The target is a small acid-soluble spore protein: MRKKKELTEAEKRDLAMKYEVAEELGLLEKVERYGWRGLTSRESGRIGGIMGTRKTAERKRTEADKVDRVDT

The starting binder is an antibody Fv: VH: EVQLVQSGAEVKKPGESLKISCKGSGYDFTDYYIGWVRQMPGKGLEWMGIINPKTGNTRYSPSFQGQVTISADKSITTAYLQWSSLKASDTAMYYCARLNRVRLGDEFQLWGQGTLVTVSS VL: DIVMTQTPLSSPVTLGQPASISCRSSQSLQDEFGINYLSWLQQRPGQPPRLLIYEASNRASGVPDRFSGSGAGTDFTLKISRVEAEDVGVYYCMQKYPFPYTFGGGTKVEIK

The two are predicted to dock like this:
Amino acid sequence: MRKKKELTEAEKRDLAMKYEVAEELGLLEKVERYGWRGLTSRESGRIGGIMGTRKTAERKRTEADKVDRVDT
Amino acid sequence: EVQLVQSGAEVKKPGESLKISCKGSGYDFTDYYIGWVRQMPGKGLEWMGIINPKTGNTRYSPSFQGQVTISADKSITTAYLQWSSLKASDTAMYYCARLNRVRLGDEFQLWGQGTLVTVSS
Amino acid sequence: DIVMTQTPLSSPVTLGQPASISCRSSQSLQDEFGINYLSWLQQRPGQPPRLLIYEASNRASGVPDRFSGSGAGTDFTLKISRVEAEDVGVYYCMQKYPFPYTFGGGTKVEIK
Repeated sequence: MRKKKELTEAEKRDLAMKYEVAEELGLLEKVERYGWRGLTSRESGRIGGIMGTRKTAERKRTEADKVDRVDT
Repeated sequence: EVQLVQSGAEVKKPGESLKISCKGSGYDFTDYYIGWVRQMPGKGLEWMGIINPKTGNTRYSPSFQGQVTISADKSITTAYLQWSSLKASDTAMYYCARLNRVRLGDEFQLWGQGTLVTVSS
Repeated sequence: DIVMTQTPLSSPVTLGQPASISCRSSQSLQDEFGINYLSWLQQRPGQPPRLLIYEASNRASGVPDRFSGSGAGTDFTLKISRVEAEDVGVYYCMQKYPFPYTFGGGTKVEIK
């Protein structure tokens, strides 16, 4: 039995984005087979870089909008 | 208002081609995968494959690889399932489903009404 | 491919009584963060499937609280605390861990 701290909502959102970026980079099968720790430093760095860029774009969009959006 | 609407029932002969559709509405079509599921008469559910409409990337279950083509046209928020040459064994109900593009948070999973495909001489 | 085995195949139940459905996977559906990628679906007669439970225990929006999911790893359970007439149908477990996603064989719940 594996024991881990339960992920926070922020951590879950980050993990969801991480999966999205991995799929876009063609790394999803590798993650499925070997886990996140099976990625190289370059692959992990690519994911982290795209996540950082995406989070920055989201902050800029939120600041420009007057009304929060809620997706279904 | 959020819905997947599939094209109508089909009656076809072996050897004919067919393309059925699944139109998503009421949401951002590119935020979710679309998957296709087969249910043969009186049988359970089988995943056929999935598509990411944002990228066009597809993944097929092994028994369906090379047997069907999954595609999407995001400009009209529609996914497709198509056969180049139908067999009688393709007689089934076909469902499309909306899934989160990631494993997590699949609470917004949504199903189309189904398209019955009958293939007989 | 992950094989999903459901028991029982058929569950005739007296109205108002509980039902319990088991699902076993041929390998663990739990990731390195402890998340179990197991869903439960309901298919009423003549209708498409409907999501009930995701991540083993989370109820989807609009699903009554008489439905509950539990389990981890390879062993999962769906419970209906008080079966109502509208609960008649076939229930499927489904894994969304590695592709290809796979379903259990289904469990028919019916009123006796």

The site is mostly helical. The heavy chain (HC) meets the target's acidic Glu20, Glu23, Glu24, Glu29 and Glu32 with basic and polar side chains, and its CDR-H3 loop covers Leu15, Ala16 and Tyr19. The light chain (LC) reaches Leu7, Leu15 and Trp36 through CDR-L1.

Binder residues carry an HC or LC label, and unlabelled residues are the target's. Numbering is sequential along each chain. All structures and binding effects described here are computed predictions, not measurements.

## Mutant 1: HC R103N

HC Arg103, in CDR-H3, lies against Tyr19 and hydrogen-bonds to it. With HC R103N, predicted binding comes out about equal to that of the starting design, which remains the incumbent.

The shorter asparagine only grazes Tyr19, suggesting that arginine's contacts with this ring bring little net benefit.

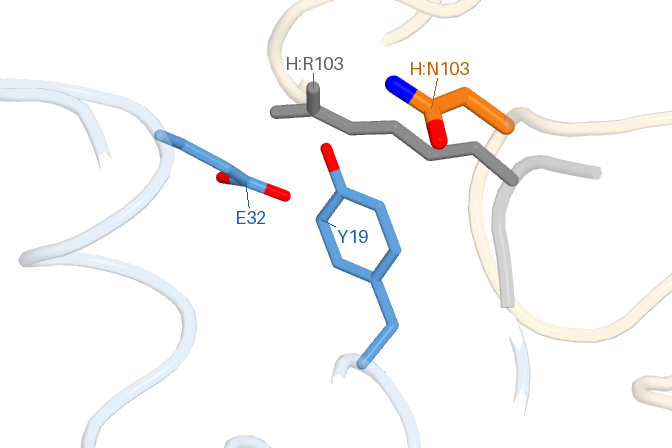
HC R103N near target Tyr19 and Glu32, with the old side chain gray, the new one orange and target residues blue. These views use one predicted model apiece and draw its polar contacts as dashes; the discussion ignores those that don't recur across predictions.

## Mutant 2: HC Y33W

HC Tyr33, in CDR-H1, just reaches Glu23 and Leu28. The HC Y33W mutant's modelled grip on the target is tighter than before, and it becomes the incumbent.

Tryptophan rests against both residues. Its larger ring probably fills space that tyrosine leaves open, covering the leucine and the nonpolar stem of the glutamate.

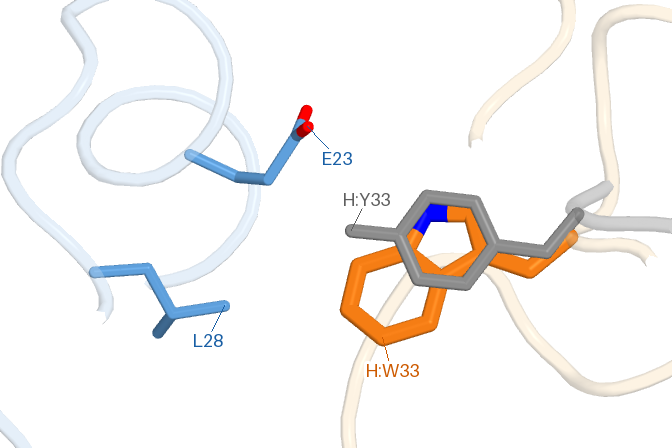
HC Y33W beside target Glu23 and Leu28.

## Mutant 3: HC N52R

HC Asn52, in CDR-H2, sits against Glu23 and hydrogen-bonds to it. Basically, HC N52R pushes predicted binding downward, so asparagine stays.

Arginine forms salt bridges with Glu20, Glu23 and Glu24. Elsewhere, HC Arg103 pairs with target Glu32 and LC Glu32 engages Trp36, while HC Val102 loses its packing against Glu20. These mostly favorable-looking changes do not explain the decline. Stripping water from a long, charged side chain and holding it still may cost more than the pairings return.

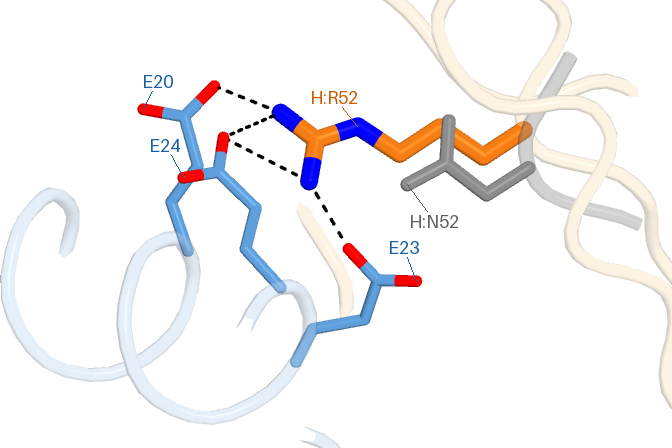
HC N52R with target Glu20, Glu23 and Glu24.

## Mutant 4: HC N57D

HC Asn57, also in CDR-H2, hydrogen-bonds to Glu23. With HC N57D, computed binding comes out far weaker than for the incumbent, and the substitution is dropped.

No reliable bound arrangement emerges. Aspartate keeps asparagine's shape but trades a hydrogen-bond donor for a negative charge, which would plausibly repel Glu23.

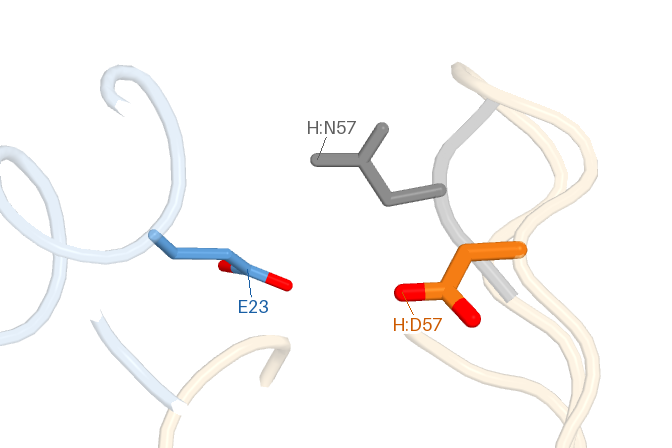
HC N57D beside target Glu23.

## Mutant 5: LC E32Y

In the incumbent, LC Glu32 of CDR-L1 only brushes Trp36. The LC E32Y mutant's predicted grip is looser than before, and glutamate is retained.

Tyrosine makes just a glancing contact with Lys4. The ring apparently finds no surface to settle on, and the lost negative charge may have suited the target's nearby basic residues.

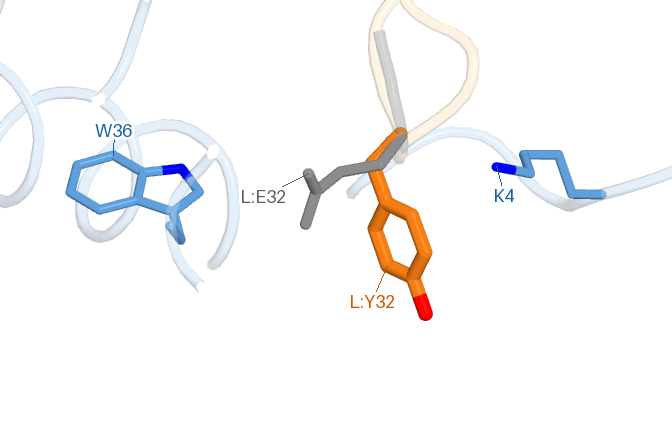
LC E32Y with target Lys4 and Trp36.

## Mutant 6: LC P98R

LC Pro98, in CDR-L3, rests against target Glu32. Basically, LC P98R moves predicted binding neither up nor down, and the incumbent stands.

Arginine leans on the same glutamate without forming a salt bridge. The contact is much the same in kind, which may be why the added charge brings nothing.

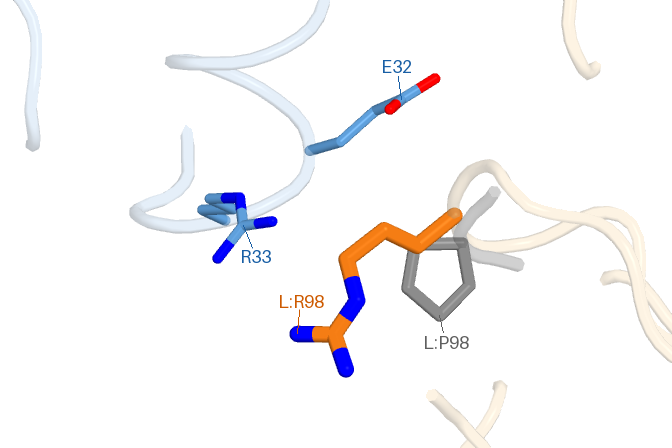
LC P98R near target Glu32 and Arg33.

## Mutant 7: LC F99N

LC Phe99, next along CDR-L3, has only marginal contact with target Glu32. With LC F99N, modelled binding comes out far weaker than for the incumbent, so phenylalanine stays.

Asparagine's contact is equally marginal, leaving the drop unexplained by direct interactions. The aromatic ring may support the loop's shape or the pairing of the two chains.

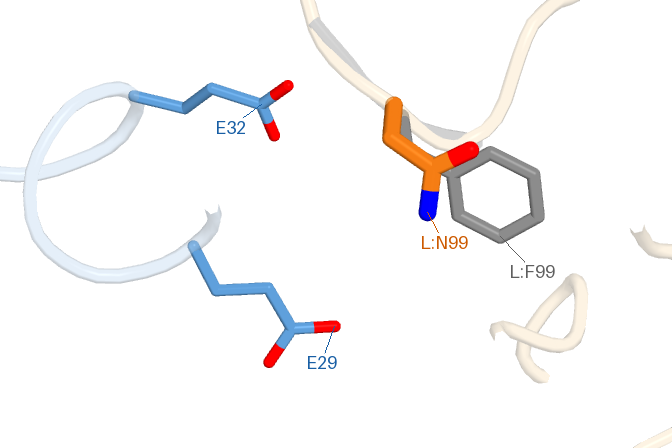
LC F99N near target Glu29 and Glu32.

## Mutant 8: HC R59K + HC L104F + LC F33V + LC I35F

HC Arg59, in CDR-H2, forms salt bridges with target Glu29 and Glu32, while HC Leu104 covers Leu15 and Ala16. LC Phe33 nestles among Leu7, Leu15 and Trp36, and LC Ile35 skims those leucines. This mutant's predicted grip is far looser than before, and nothing is carried forward.

Its position on the target is uncertain. Shrinking one hydrophobic side chain while enlarging two others may spoil the fit around Leu15, though no single substitution can be blamed.

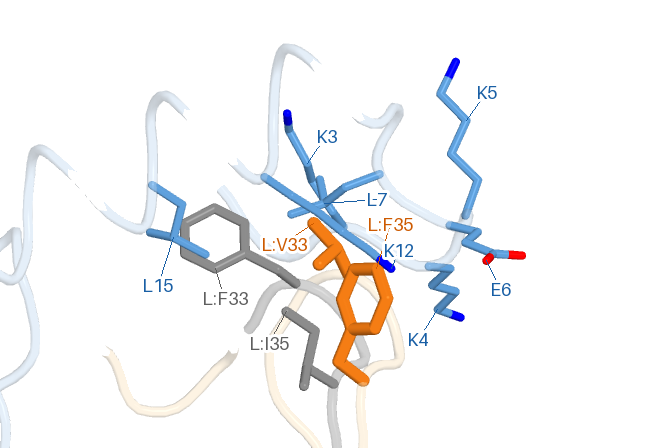
LC F33V + LC I35F laid onto the incumbent's pose, with target residues including Leu7, Lys12 and Leu15.

## Mutant 9: HC N52R + HC R59L + HC L104F + LC F33Q

HC Asn52 bonds to Glu23, and HC Arg59 pairs with target Glu29 and Glu32. HC Leu104 and LC Phe33 share the hydrophobic patch around Leu15. Basically, the combination pushes computed binding steeply downward, and it is discarded.

The new contacts cannot be assigned with confidence. HC N52R is already unfavorable alone, and losing both a positive charge and an aromatic contact probably compounds the problem.

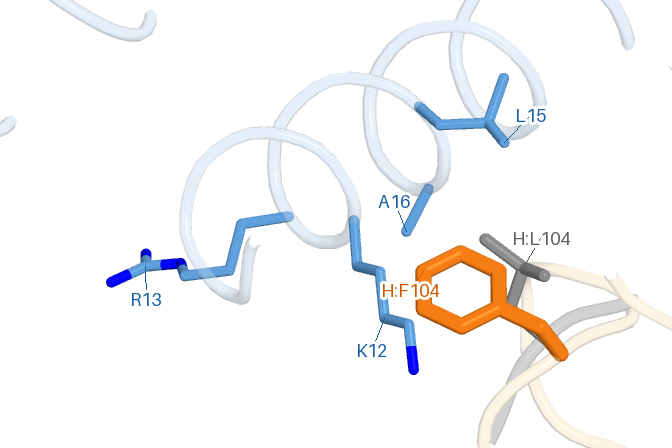
HC L104F superimposed on the incumbent's pose, near target Lys12, Arg13, Leu15 and Ala16.

## Mutant 10: HC K54S + LC G34W + LC I35F + LC Y37V

HC Lys54 forms a salt bridge with Glu24 but also sits near the like-charged target Arg54. In CDR-L1, LC Gly34 has no lasting contact, LC Ile35 skims Leu7 and Leu15, and LC Tyr37 grazes Tyr19. With these substitutions, predicted binding comes out far weaker than for the incumbent, which is kept.

The complex has no dependable geometry. Serine cannot maintain the salt bridge, and adjacent new aromatic rings could crowd CDR-L1, but the effects are not separable.

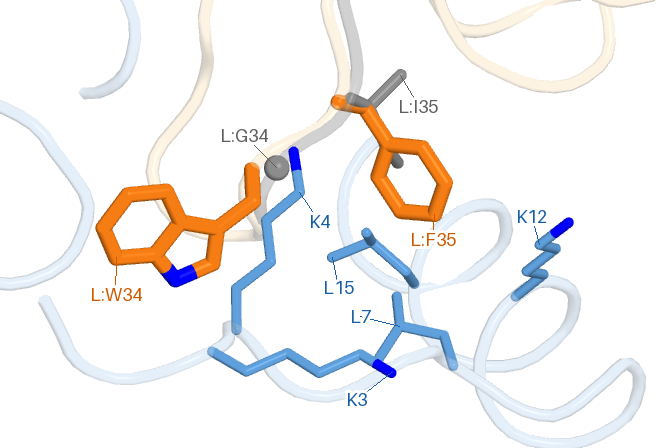
LC G34W + LC I35F with target Lys3, Lys4, Leu7, Lys12 and Leu15.

## Mutant 11: HC N52M + HC T55I + HC N57D + LC P98S

HC Asn52 and HC Asn57 both hydrogen-bond to Glu23, HC Thr55 lightly touches Glu23 and Glu24, and LC Pro98 meets target Glu32. The mutant's modelled grip is much looser than before, and the incumbent holds.

No trustworthy placement is found. The set removes both amide donors to Glu23 and includes HC N57D, which alone might account for a loss this large.

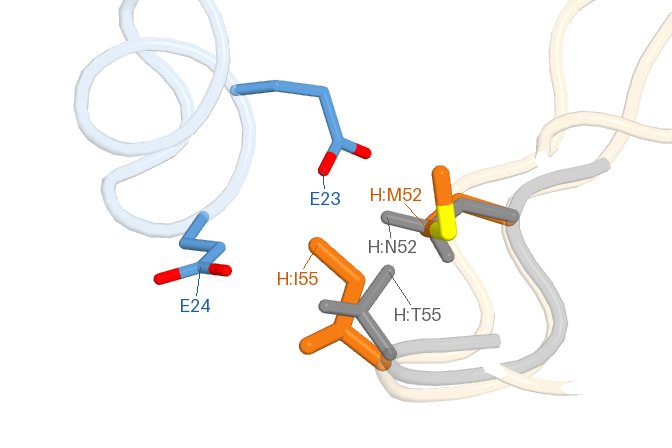
HC N52M + HC T55I overlaid on the incumbent's pose, beside target Glu23 and Glu24.

## Mutant 12: LC E32V

LC Glu32, at the edge of Trp36, now becomes valine. Basically, LC E32V pushes predicted binding downward, and it is not kept.

Valine makes no persistent target contact, and HC Val102 loses its packing against Glu20. Since both a large and a small neutral replacement fall short, glutamate's carboxylate seems to contribute more than its faint contact implies.

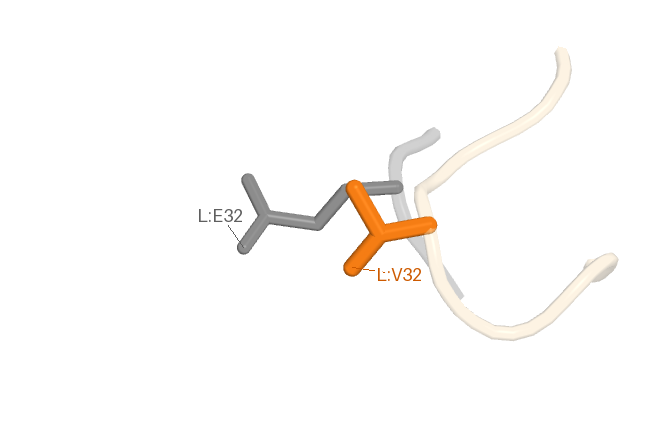
LC E32V with the old binder laid onto the new pose and no target residue close enough to draw.

## Mutant 13: HC T55R + HC R59Y + HC R103L + HC L104W

HC Thr55 borders Glu23 and Glu24, and HC Arg59 pairs with target Glu29 and Glu32. HC Arg103 bonds to Tyr19, and HC Leu104 covers Leu15 and Ala16. With this set, computed binding comes out far weaker than for the incumbent, and all four substitutions are dropped.

The binding mode is unresolved. Plausible causes include losing the HC Arg59 salt bridges and forcing a bulky tryptophan against the helix.

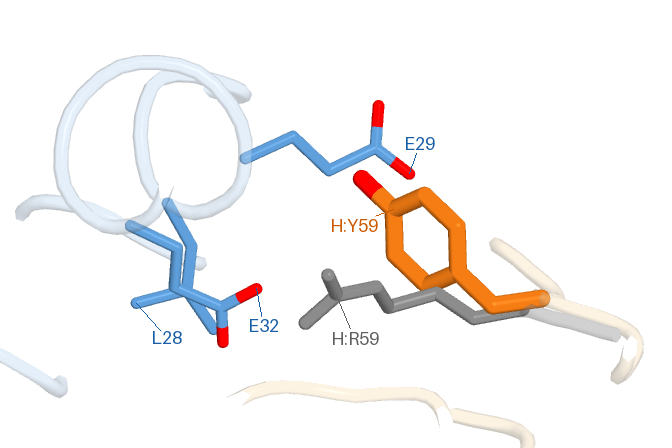
HC R59Y placed on the incumbent's pose, with target Leu28, Glu29 and Glu32.

## Mutant 14: HC V102T + HC R103K + HC L104V + LC F33Y

HC Val102 lies against Ala16, Tyr19 and Glu20, HC Arg103 bonds to Tyr19, and HC Leu104 covers Leu15 and Ala16. LC Phe33 contacts Leu7, Leu15 and Trp36. The mutant's predicted grip is tighter than before, so all four substitutions join HC Y33W in the incumbent.

HC Thr102 hydrogen-bonds to the Ala16 backbone. HC Lys103 runs along Tyr19 and Leu28 to form a salt bridge with target Glu32, and HC Val104 adds Tyr19 to the leucine's contacts. LC Tyr33 preserves the aromatic packing and hydrogen-bonds to Lys18. Nearby, LC Asp31 gains a hydrogen bond to Tyr19, while LC Glu32 meets Gly35 and bonds to the Trp36 backbone.

These conservative changes probably help by adding polar partners while preserving the hydrophobic fit, although the credit belongs to the group.

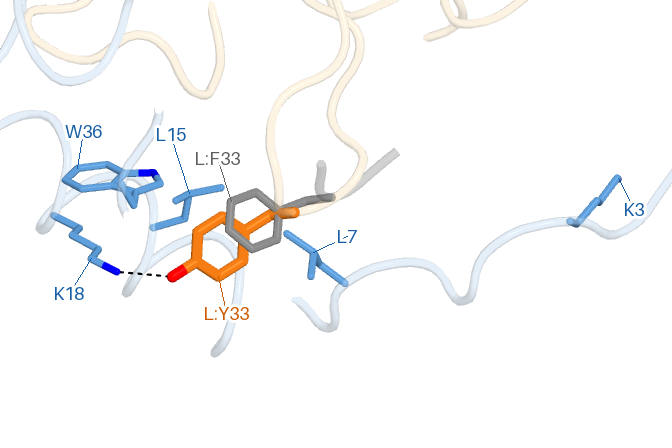
LC F33Y among target Lys3, Leu7, Leu15, Lys18 and Trp36.

## Mutant 15: HC R59T + HC R101Y + HC T102S + HC V104L

HC Arg59 and HC Arg101 form salt bridges with target Glu32 and Glu20, respectively. HC Thr102 bonds to the Ala16 backbone, and HC Val104 contacts Leu15, Ala16 and Tyr19. Basically, this set pushes modelled binding sharply downward, leaving the incumbent in place.

HC Thr59 makes no stable contact, and HC Tyr101 touches Glu20 without a charge to pair with it. HC Ser102 stays against Ala16 but lacks the hydrogen bond, while HC Leu104 meets Lys12 and Leu15. The missing salt bridges are a likely cause, though neither is tested alone.

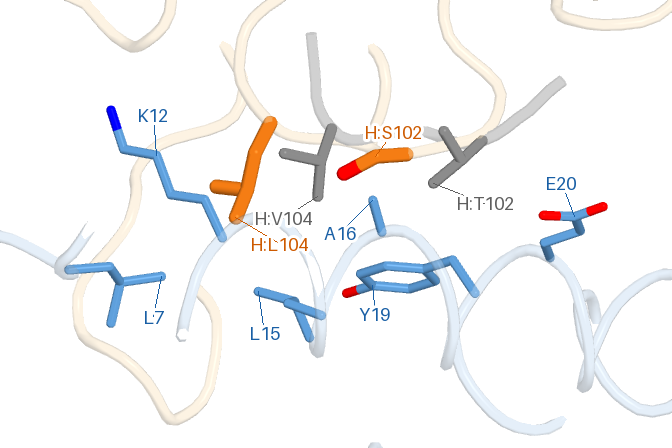
HC T102S + HC V104L with target Leu7, Lys12, Leu15, Ala16, Tyr19 and Glu20.

## Mutant 16: HC D28T + LC Y37F + LC Y97K + LC P98I

HC Asp28, in CDR-H1, has no consistent target contact, and LC Tyr37 grazes Leu15 and Tyr19. In CDR-L3, LC Tyr97 rests on target Glu32, which LC Pro98 now only brushes. With these substitutions, predicted binding comes out stronger than for the incumbent, and all four are kept.

LC Phe37 settles against Tyr19. LC Lys97 hydrogen-bonds to the backbone of target Glu32, and LC Ile98 presses against that residue. HC Thr28 remains unengaged. Elsewhere, LC Glu32 bonds to the Arg37 backbone and LC Ile35 closes on Leu15. HC Thr102 trades its Ala16 hydrogen bond for contact with Glu20, and HC Lys103 loses its packing against target Glu32 but keeps the salt bridge.

A closer light-chain fit may explain the gain, as may a less negative binder facing an acidic site. No substitution is isolated here.

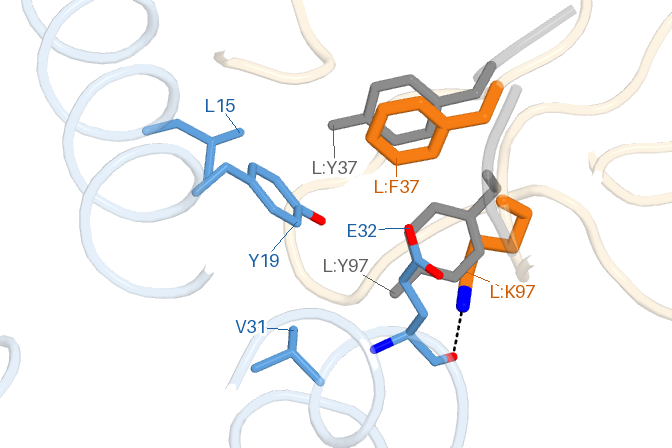
LC Y37F + LC Y97K with target Leu15, Tyr19, Val31 and Glu32.

## The resulting design

Mutant 16 is the best overall, with predicted binding far stronger than at the start and an interface modelled with moderate confidence. It carries HC D28T + Y33W + V102T + R103K + L104V and LC F33Y + Y37F + Y97K + P98I.

Its sequence is: VH: EVQLVQSGAEVKKPGESLKISCKGSGYTFTDYWIGWVRQMPGKGLEWMGIINPKTGNTRYSPSFQGQVTISADKSITTAYLQWSSLKASDTAMYYCARLNRTKVGDEFQLWGQGTLVTVSS VL: DIVMTQTPLSSPVTLGQPASISCRSSQSLQDEYGINFLSWLQQRPGQPPRLLIYEASNRASGVPDRFSGSGAGTDFTLKISRVEAEDVGVYYCMQKKIFPYTFGGGTKVEIK

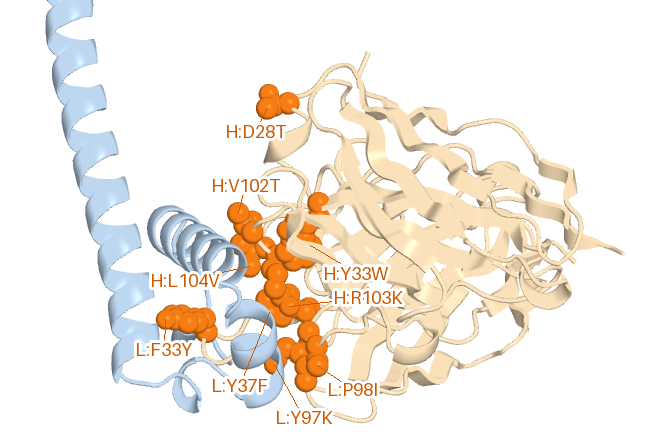
The whole final complex, with the target pale blue, the binder pale orange and side chains that differ from the start as orange spheres.

## What this target wants

Along the acidic face, the predictions favor well-placed positive charges: HC Lys54 and HC Arg101 for Glu24, the latter also for Glu20, and HC Arg59 and HC Lys103 for target Glu32. Around Glu23 they favor the neutral donors HC Asn52 and HC Asn57, with the broad ring of HC Trp33 extending to Leu28.

On the hydrophobic surface spanning Leu7, Leu15, Ala16, Tyr19 and Trp36, they favor compact, branched HC Thr102, HC Val104 and LC Ile35 alongside aromatic LC Tyr33 and LC Phe37. LC Glu32 is best left acidic, forming a salt bridge with Arg37 in the final model. CDR-L3 gathers around target Glu32, and LC Phe99 is best retained.

The predictions argue against a negative charge at HC 57, arginine at HC 52, tyrosine or valine at LC 32, and asparagine at LC 99. Replacing HC Arg59, putting an aromatic at HC 104 or LC 35, or removing the ring at LC 33 also looks risky, though that evidence comes only from combined substitutions.